Side-chain swaps in a nanobody against a MarR family regulator

The binder covers a mostly helical surface of a MarR family winged helix-turn-helix transcriptional regulator from Actinoalloteichus. The patch combines acidic and nonpolar side chains with a short loop.

Target: MPLDVAVGARAVSAEPWVMWETLIAAVQRWTVQPADALRNCHGISVYDYRLLRLLARAPQPMRKAIANTALDLPPRSLDHSVVRLADRGYLTVTGRGSGKRLALTDLGIEFLEAVVETLRSATADSLAGTSLAPGDRAVLISLLNRLRR

Starting nanobody: DVQLVESGGGLVNPGGSLRLSCAASGRTSGLLLMGWFRQAPGKEREFVVAITKRGRTFDAVSLEGRFTISRDNAKNTVYLQINSLRPEDTAVYYCASSYQIDVRTYLSPSLYAYWGQGTLVTVSS

Folding the sequences together gives this model.
Amino acid sequence: MPLDVAVGARAVSAEPWVMWETLIAAVQRWTVQPADALRNCHGISVYDYRLLRLLARAPQPMRKAIANTALDLPPRSLDHSVVRLADRGYLTVTGRGSGKRLALTDLGIEFLEAVVETLRSATADSLAGTSLAPGDRAVLISLLNRLRR
Amino acid sequence: DVQLVESGGGLVNPGGSLRLSCAASGRTSGLLLMGWFRQAPGKEREFVVAITKRGRTFDAVSLEGRFTISRDNAKNTVYLQINSLRPEDTAVYYCASSYQIDVRTYLSPSLYAYWGQGTLVTVSS
Repeated sequence: MPLDVAVGARAVSAEPWVMWETLIAAVQRWTVQPADALRNCHGISVYDYRLLRLLARAPQPMRKAIANTALDLPPRSLDHSVVRLADRGYLTVTGRGSGKRLALTDLGIEFLEAVVETLRSATADSLAGTSLAPGDRAVLISLLNRLRR
Repeated sequence: DVQLVESGGGLVNPGGSLRLSCAASGRTSGLLLMGWFRQAPGKEREFVVAITKRGRTFDAVSLEGRFTISRDNAKNTVYLQINSLRPEDTAVYYCASSYQIDVRTYLSPSLYAYWGQGTLVTVSS
């Protein structure tokens, strides 16, 4: 028989499985608005954004293999992001094959600044309809960082 | 949404100068590229010039530097200074804006999400 305790409306269970399900549902809900803003305003995906952000925060040029490991993206997603962003002039690719290296251009930096401005608004809008206070956000960030290792 | 309002069009003599303005309002946060297109009677809309928030410019090579764009970010306004006006510059000038820059397609109207209604510039003989 299905166990209703695991999905009960009043369940405040500390079970790892319930915590995992709650986190998945929360992430899926709250990423919609920022992802839509990225796509509709800037024509990029969350994966594109994550690559740009990684390059902006790390020594460049960066080996593509390092970027792949750091982002933990599906291989085709990274390749598509690299091609799209390079075609627009946001990054450069040097080398070939397994020796490819990525570097953010000045234009890419300027684009990322505009994207961050959009994301600040979109994420604030996404949270406006929730009961999270600013102090709750700090606690949540702390807990999530501990979860990430 | 973004609203773009052009001003400054009019009738000018050949060799004259004109300054166009375009004020942006609404959701201007993240708006990266602002610029100008023009459309002469019977012709396709063509790119003139654009500028980013940090002042990087993109010019149409065929215009020989007679068109200078500037941007006042505090006012969300771009200006187009047109010098040495020629009869072939007669067109409706449209302000356009985009949240993107694309070095392959910035010449294309399809990159630009928002458009003004246009201001007419007529260069008489």

All structures and outcomes here are computed predictions, and none is a laboratory measurement. Numbering is sequential along each chain, not by an antibody scheme. Swaps are always in the binder, and each round is compared with the working design, the best so far.

Round 1 makes G30S in CDR1 and K53R in CDR2. G30 grazes target H42, A114, E117 and T118, while K53 forms a salt bridge with target E117 and a backbone hydrogen bond to E110. The pair is a predicted loss for binding and is dropped. The variant has no reliable placement, so contacts cannot explain the loss.

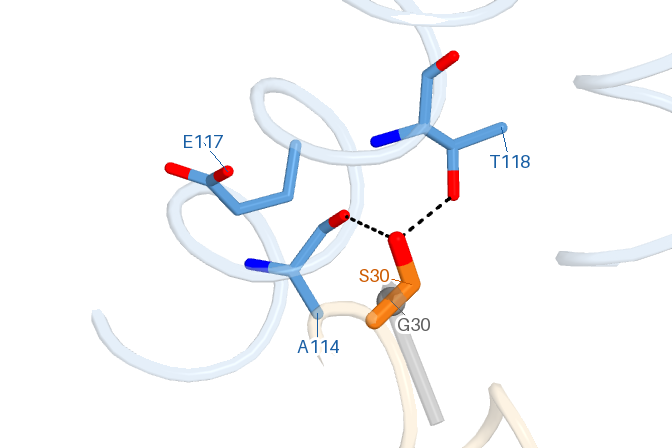
G30S near target A114, E117 and T118, with the old side chain gray, the new one orange and target residues blue. Dashes in these pictures mark polar contacts in a single prediction; the text counts only contacts that most of the models share.

Round 2 makes Y99I and I101F in CDR3. Y99 rests against target C41 and H42, with a backbone hydrogen bond to H42. I101 touches target L107 and has a backbone hydrogen bond to Y90. As modeled, the swaps greatly impair binding and are discarded. The pose is uncertain, but losing a flat ring at 99 or adding bulk at 101 could spoil the fit.

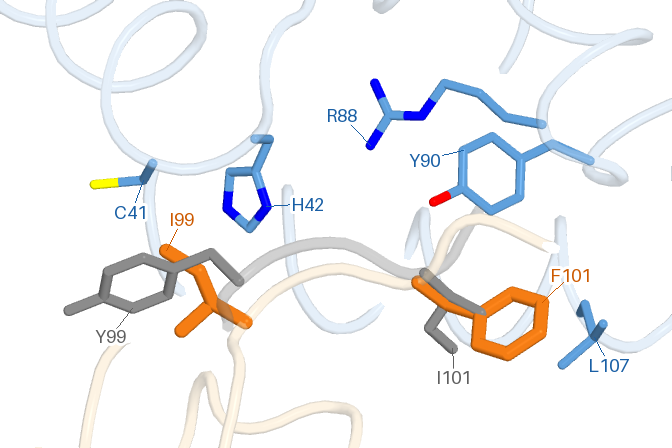
Y99I and I101F with target C41, H42, R88, Y90 and L107.

Round 3 combines F58Y, at a CDR2 residue that brushes target L107, with Y99V, at the ring beside target C41 and H42. The predicted effect on binding is a large reduction, and neither is kept. No dependable pose emerges. Rounds 2 and 3 both put a β-branched residue at 99, which suggests that this site prefers an aromatic ring.

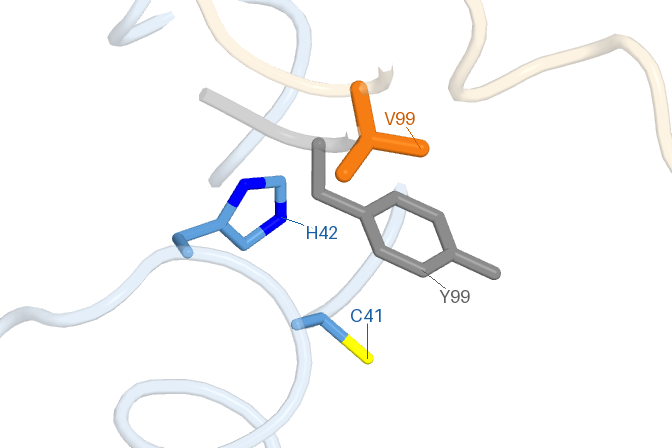
Y99V beside target C41 and H42.

Round 4 makes R54D in CDR2 and R104I in CDR3. R54 forms a salt bridge with target E113 and meets E110 through packing and a backbone hydrogen bond. R104 pairs with target D87. Together, the swaps appear to strongly disfavor binding in the model and are rejected. The placement is unresolved, but removing these positive charges and adding an acid probably suits the acidic surface poorly.

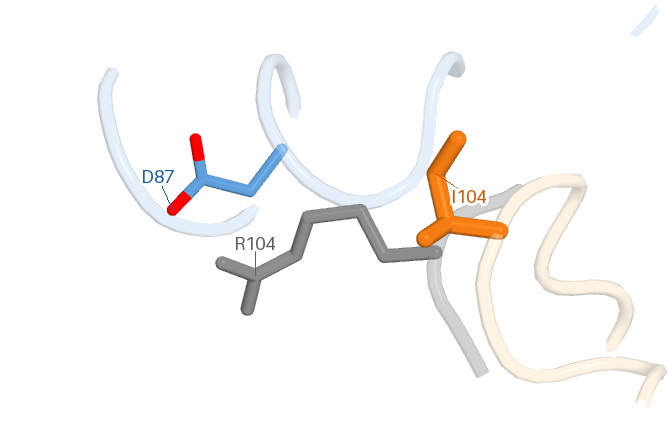
R104I near target D87, with the variant overlaid on the earlier pose.

Round 5 changes CDR1 by S29K and G30H, both at residues that lightly touch target E117 and T118. What follows is a predicted impairment of binding, and the starting design stays. Lysine might complement target E117 and histidine might crowd the helix, but the pose is too uncertain to show either.

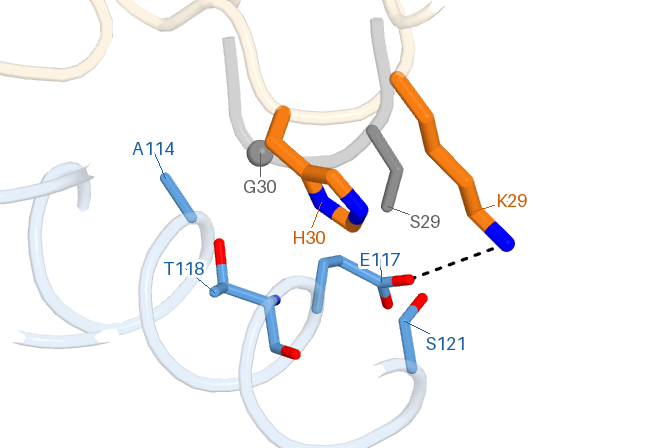
S29K and G30H with target A114, E117, T118 and S121.

Round 6 makes F58D, at the marginal contact with target L107, and Q100W, at a CDR3 residue lying against target H42. The pair is a predicted gain for binding and becomes the working design. W100 reaches target H42, R88 and F111, while D58 makes no lasting contact. Binder I101 now also leans on target Y90, and binder L32 loses target A114. The broad indole plausibly fills space that glutamine leaves open, although the two swaps are not separated.

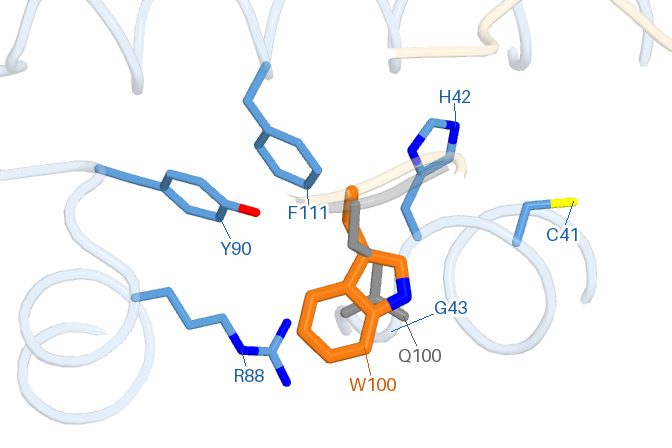
Q100W among target C41, H42, G43, R88, Y90 and F111.

Round 7 makes S29L and G30S. S29 skims target E117 and T118, and G30 now has a backbone hydrogen bond to E117. The modeled swaps severely impair binding and are set aside. Losing the flexibility of glycine may matter in this background, but there is no trustworthy pose to confirm it.

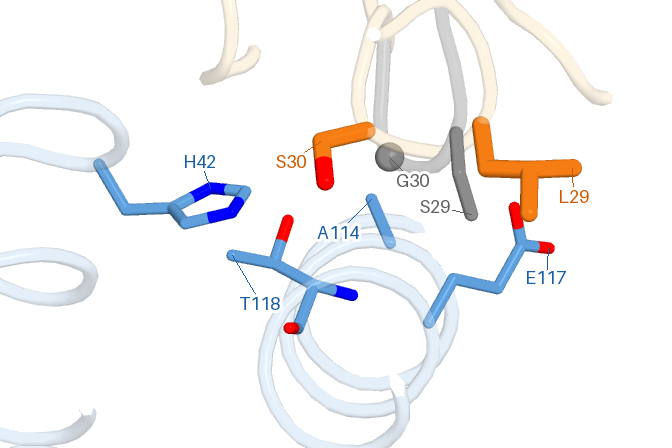
S29L and G30S near target H42, A114, E117 and T118, overlaid on the earlier pose.

Round 8 pairs K53R, at the salt bridge to target E117, with Y99F, at the ring against target C41 and H42. The predicted effect on binding is about neutral, so the working design stands. R53 keeps the backbone bond to target E110 and touches A114, but loses the E117 bridge. F99 preserves the contacts of tyrosine, suggesting that the hydroxyl is dispensable.

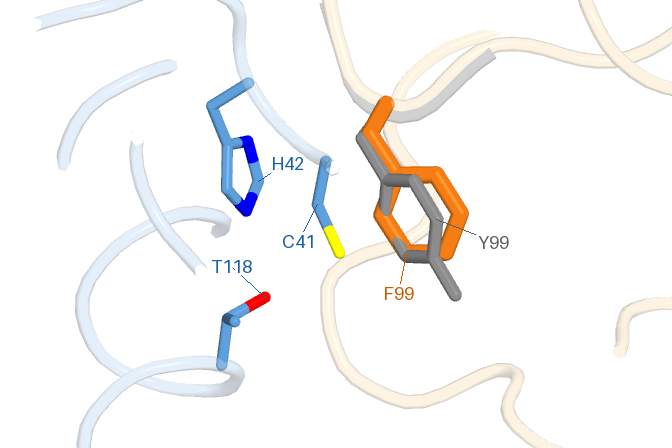
Y99F with target C41, H42 and T118.

Round 9 makes R54H and W100S. R54 engages target E110 and E113, and W100 lies against target H42, R88 and F111. The combination appears to heavily disfavor binding in the model and is dropped. The pose is unclear. Histidine is short and mostly uncharged, and serine offers little packing surface, so either could be responsible.

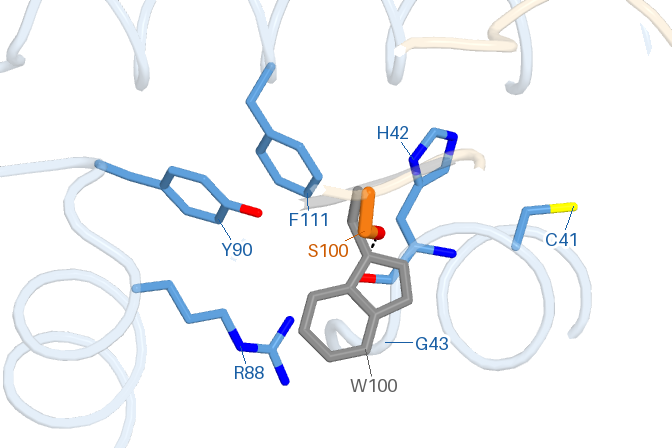
W100S among target C41, H42, G43, R88, Y90 and F111.

Round 10 changes the binder by R27P, at a CDR1 residue without a stable target contact, and R54E, at the bridge to target E113. A large predicted impairment of binding follows, and both are discarded. No firm placement results. Glutamate would likely repel target E110 and E113, though proline could also distort CDR1.

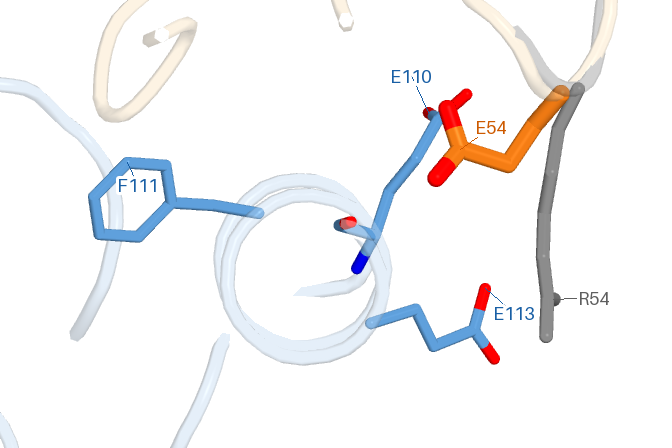
R54E near target E110, F111 and E113, overlaid on the earlier pose.

Round 11 makes K53T and R54W, replacing the residues that bridge to target E117 and E113, respectively. This is a large predicted loss for binding and is not retained. The pose is unreliable, but CDR2 probably needs positive charge here. Every replacement of R54 fares badly, although each comes with a second swap.

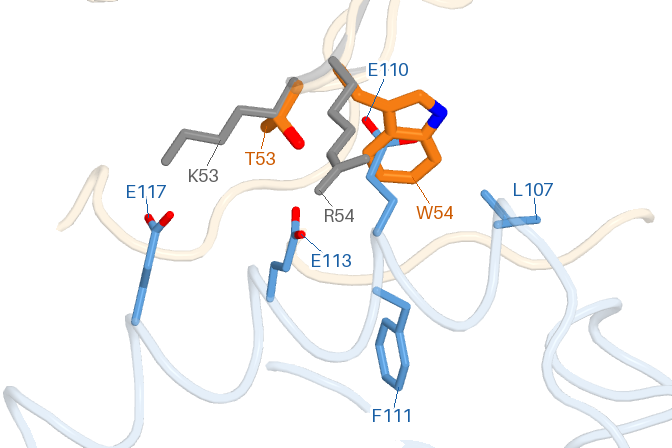
K53T and R54W near target L107, E110, F111, E113 and E117, overlaid on the earlier pose.

Round 12 makes T52Y and G55R in CDR2. T52 sits against target E110 and hydrogen-bonds to it, while G55 only grazes it. As modeled, the pair sharply impairs binding and is rejected. The variant cannot be placed with confidence. Both side chains are much larger and may crowd the loop around target E110.

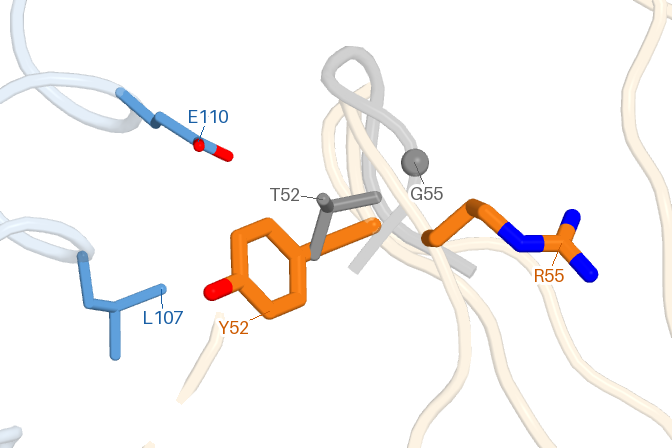
T52Y and G55R with target L107 and E110.

Round 13 repeats G30S and K53R, now with D58 and W100 present. G30 and K53 both bond to target E117, and the K53 backbone bonds to E110. The predicted effect on binding is an improvement, and both are carried forward. S30 hydrogen-bonds to target T118, including its backbone. R53 keeps the E110 bond, lies along target E113 and A114, and forms a salt bridge with E113. Binder S29 gains contact with target E117, and binder R56 gains a bridge to target E110, against which binder T52 no longer packs. The new polar bonds may explain the gain, and the contrast with round 1 suggests that it depends on the round 6 swaps.

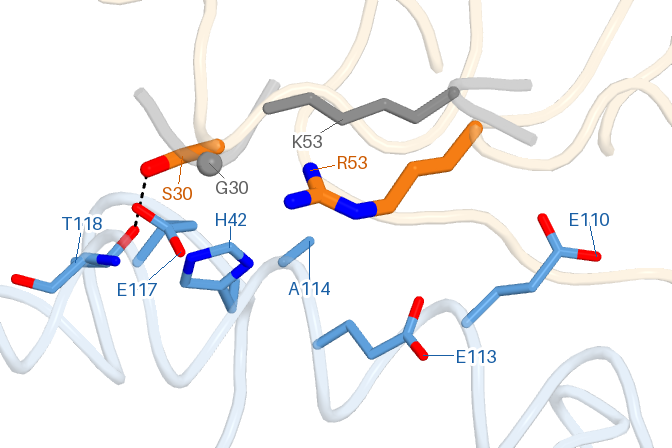
G30S and K53R with target H42, E110, E113, A114, E117 and T118.

Round 14 makes Y99F, again beside target C41 and H42, and L111Q, at a CDR3 residue with no persistent target contact. Together they appear to favor binding in the model and join the working design. F99 keeps the same contacts, and binder Q111 stays off the target. The contacts do not explain the gain.

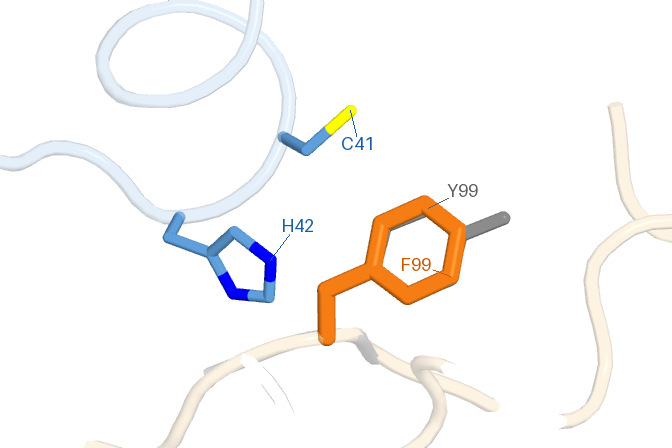
Y99F beside target C41 and H42.

Round 15 changes the binder by S29L, at a residue touching target E117, and D58F, which restores the original residue at a position now clear of the target. What follows is a predicted enhancement of binding, and both are kept. L29 lies against target E117, F58 makes no lasting contact, and binder R56 loses packing against target D106. Leucine may better cover the nonpolar stem of the glutamate. Since S29L and G30S fare badly together in round 7, their value seems to depend on the rest of the binder.

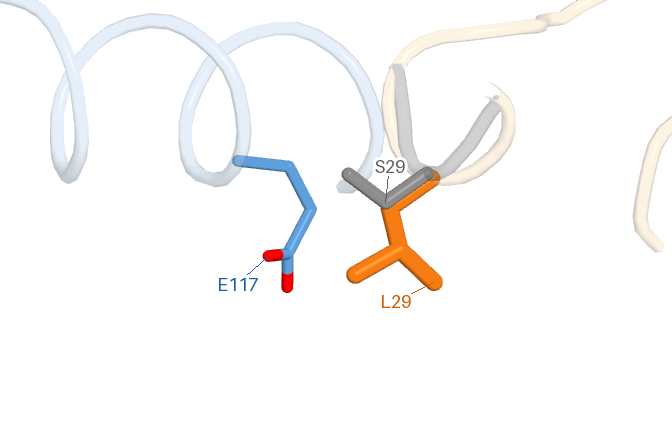
S29L beside target E117.

Round 16 makes S30V and L31F in CDR1. S30 hydrogen-bonds to target T118, and L31 brushes target A114. The pair is a large predicted loss for binding and is dropped. Neither new residue holds a target contact, and binder L29 leaves target E117. Binder R53 switches from target E113 to E117, while binder W100 picks up target R88. Valine lacks the serine hydroxyl, so losing the T118 bonds is a likely cause, though F31 may contribute.

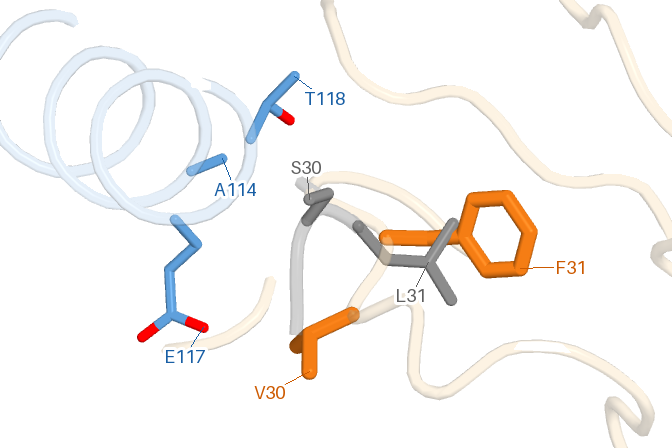
S30V and L31F with target A114, E117 and T118.

The best design overall comes from round 15 and carries S29L, G30S, K53R, Y99F, Q100W and L111Q. Its interface is confidently modeled, and its predicted binding is far better than that of the start.

Final nanobody: DVQLVESGGGLVNPGGSLRLSCAASGRTLSLLLMGWFRQAPGKEREFVVAITRRGRTFDAVSLEGRFTISRDNAKNTVYLQINSLRPEDTAVYYCASSFWIDVRTYLSPSQYAYWGQGTLVTVSS

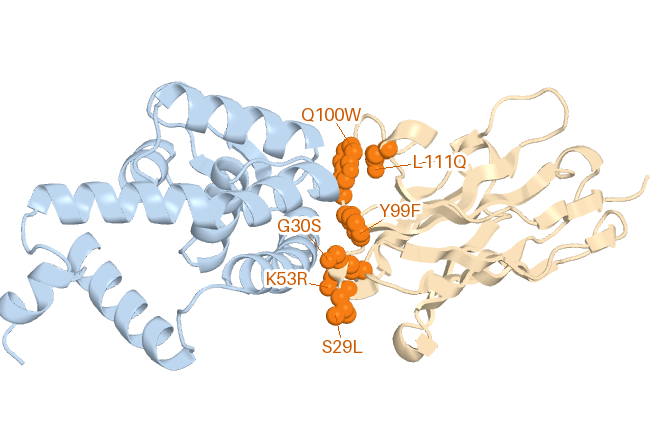
The final complex, with the target pale blue, the binder pale orange and side chains that differ from the start as orange spheres.

Against this target, the predictions favor positive charge facing the acidic helix: binder R53 and R54 at target E110 and E113, and binder R56 at target D106. Small polar residues suit the close approaches, with binder T52 at target E110 and binder S30 at target T118. Leucines at binder 29 and 32 cover target E117 and target E110 and F111, respectively.

In CDR3, they favor an aromatic ring at 99 against target C41 and H42, and tryptophan at 100 against target H42 and F111. Binder I101, D102 and V103 follow target R88 to Y90, with backbone hydrogen bonds from 101 and 103, and binder R104 pairs with target D87. The predictions argue against acidic or neutral residues at binder 54, β-branched residues at 99, serine at 100, and added bulk at 52 and 55 or at 30 and 31. All of these preferences rest on paired swaps, and the same pair can fare differently in another background.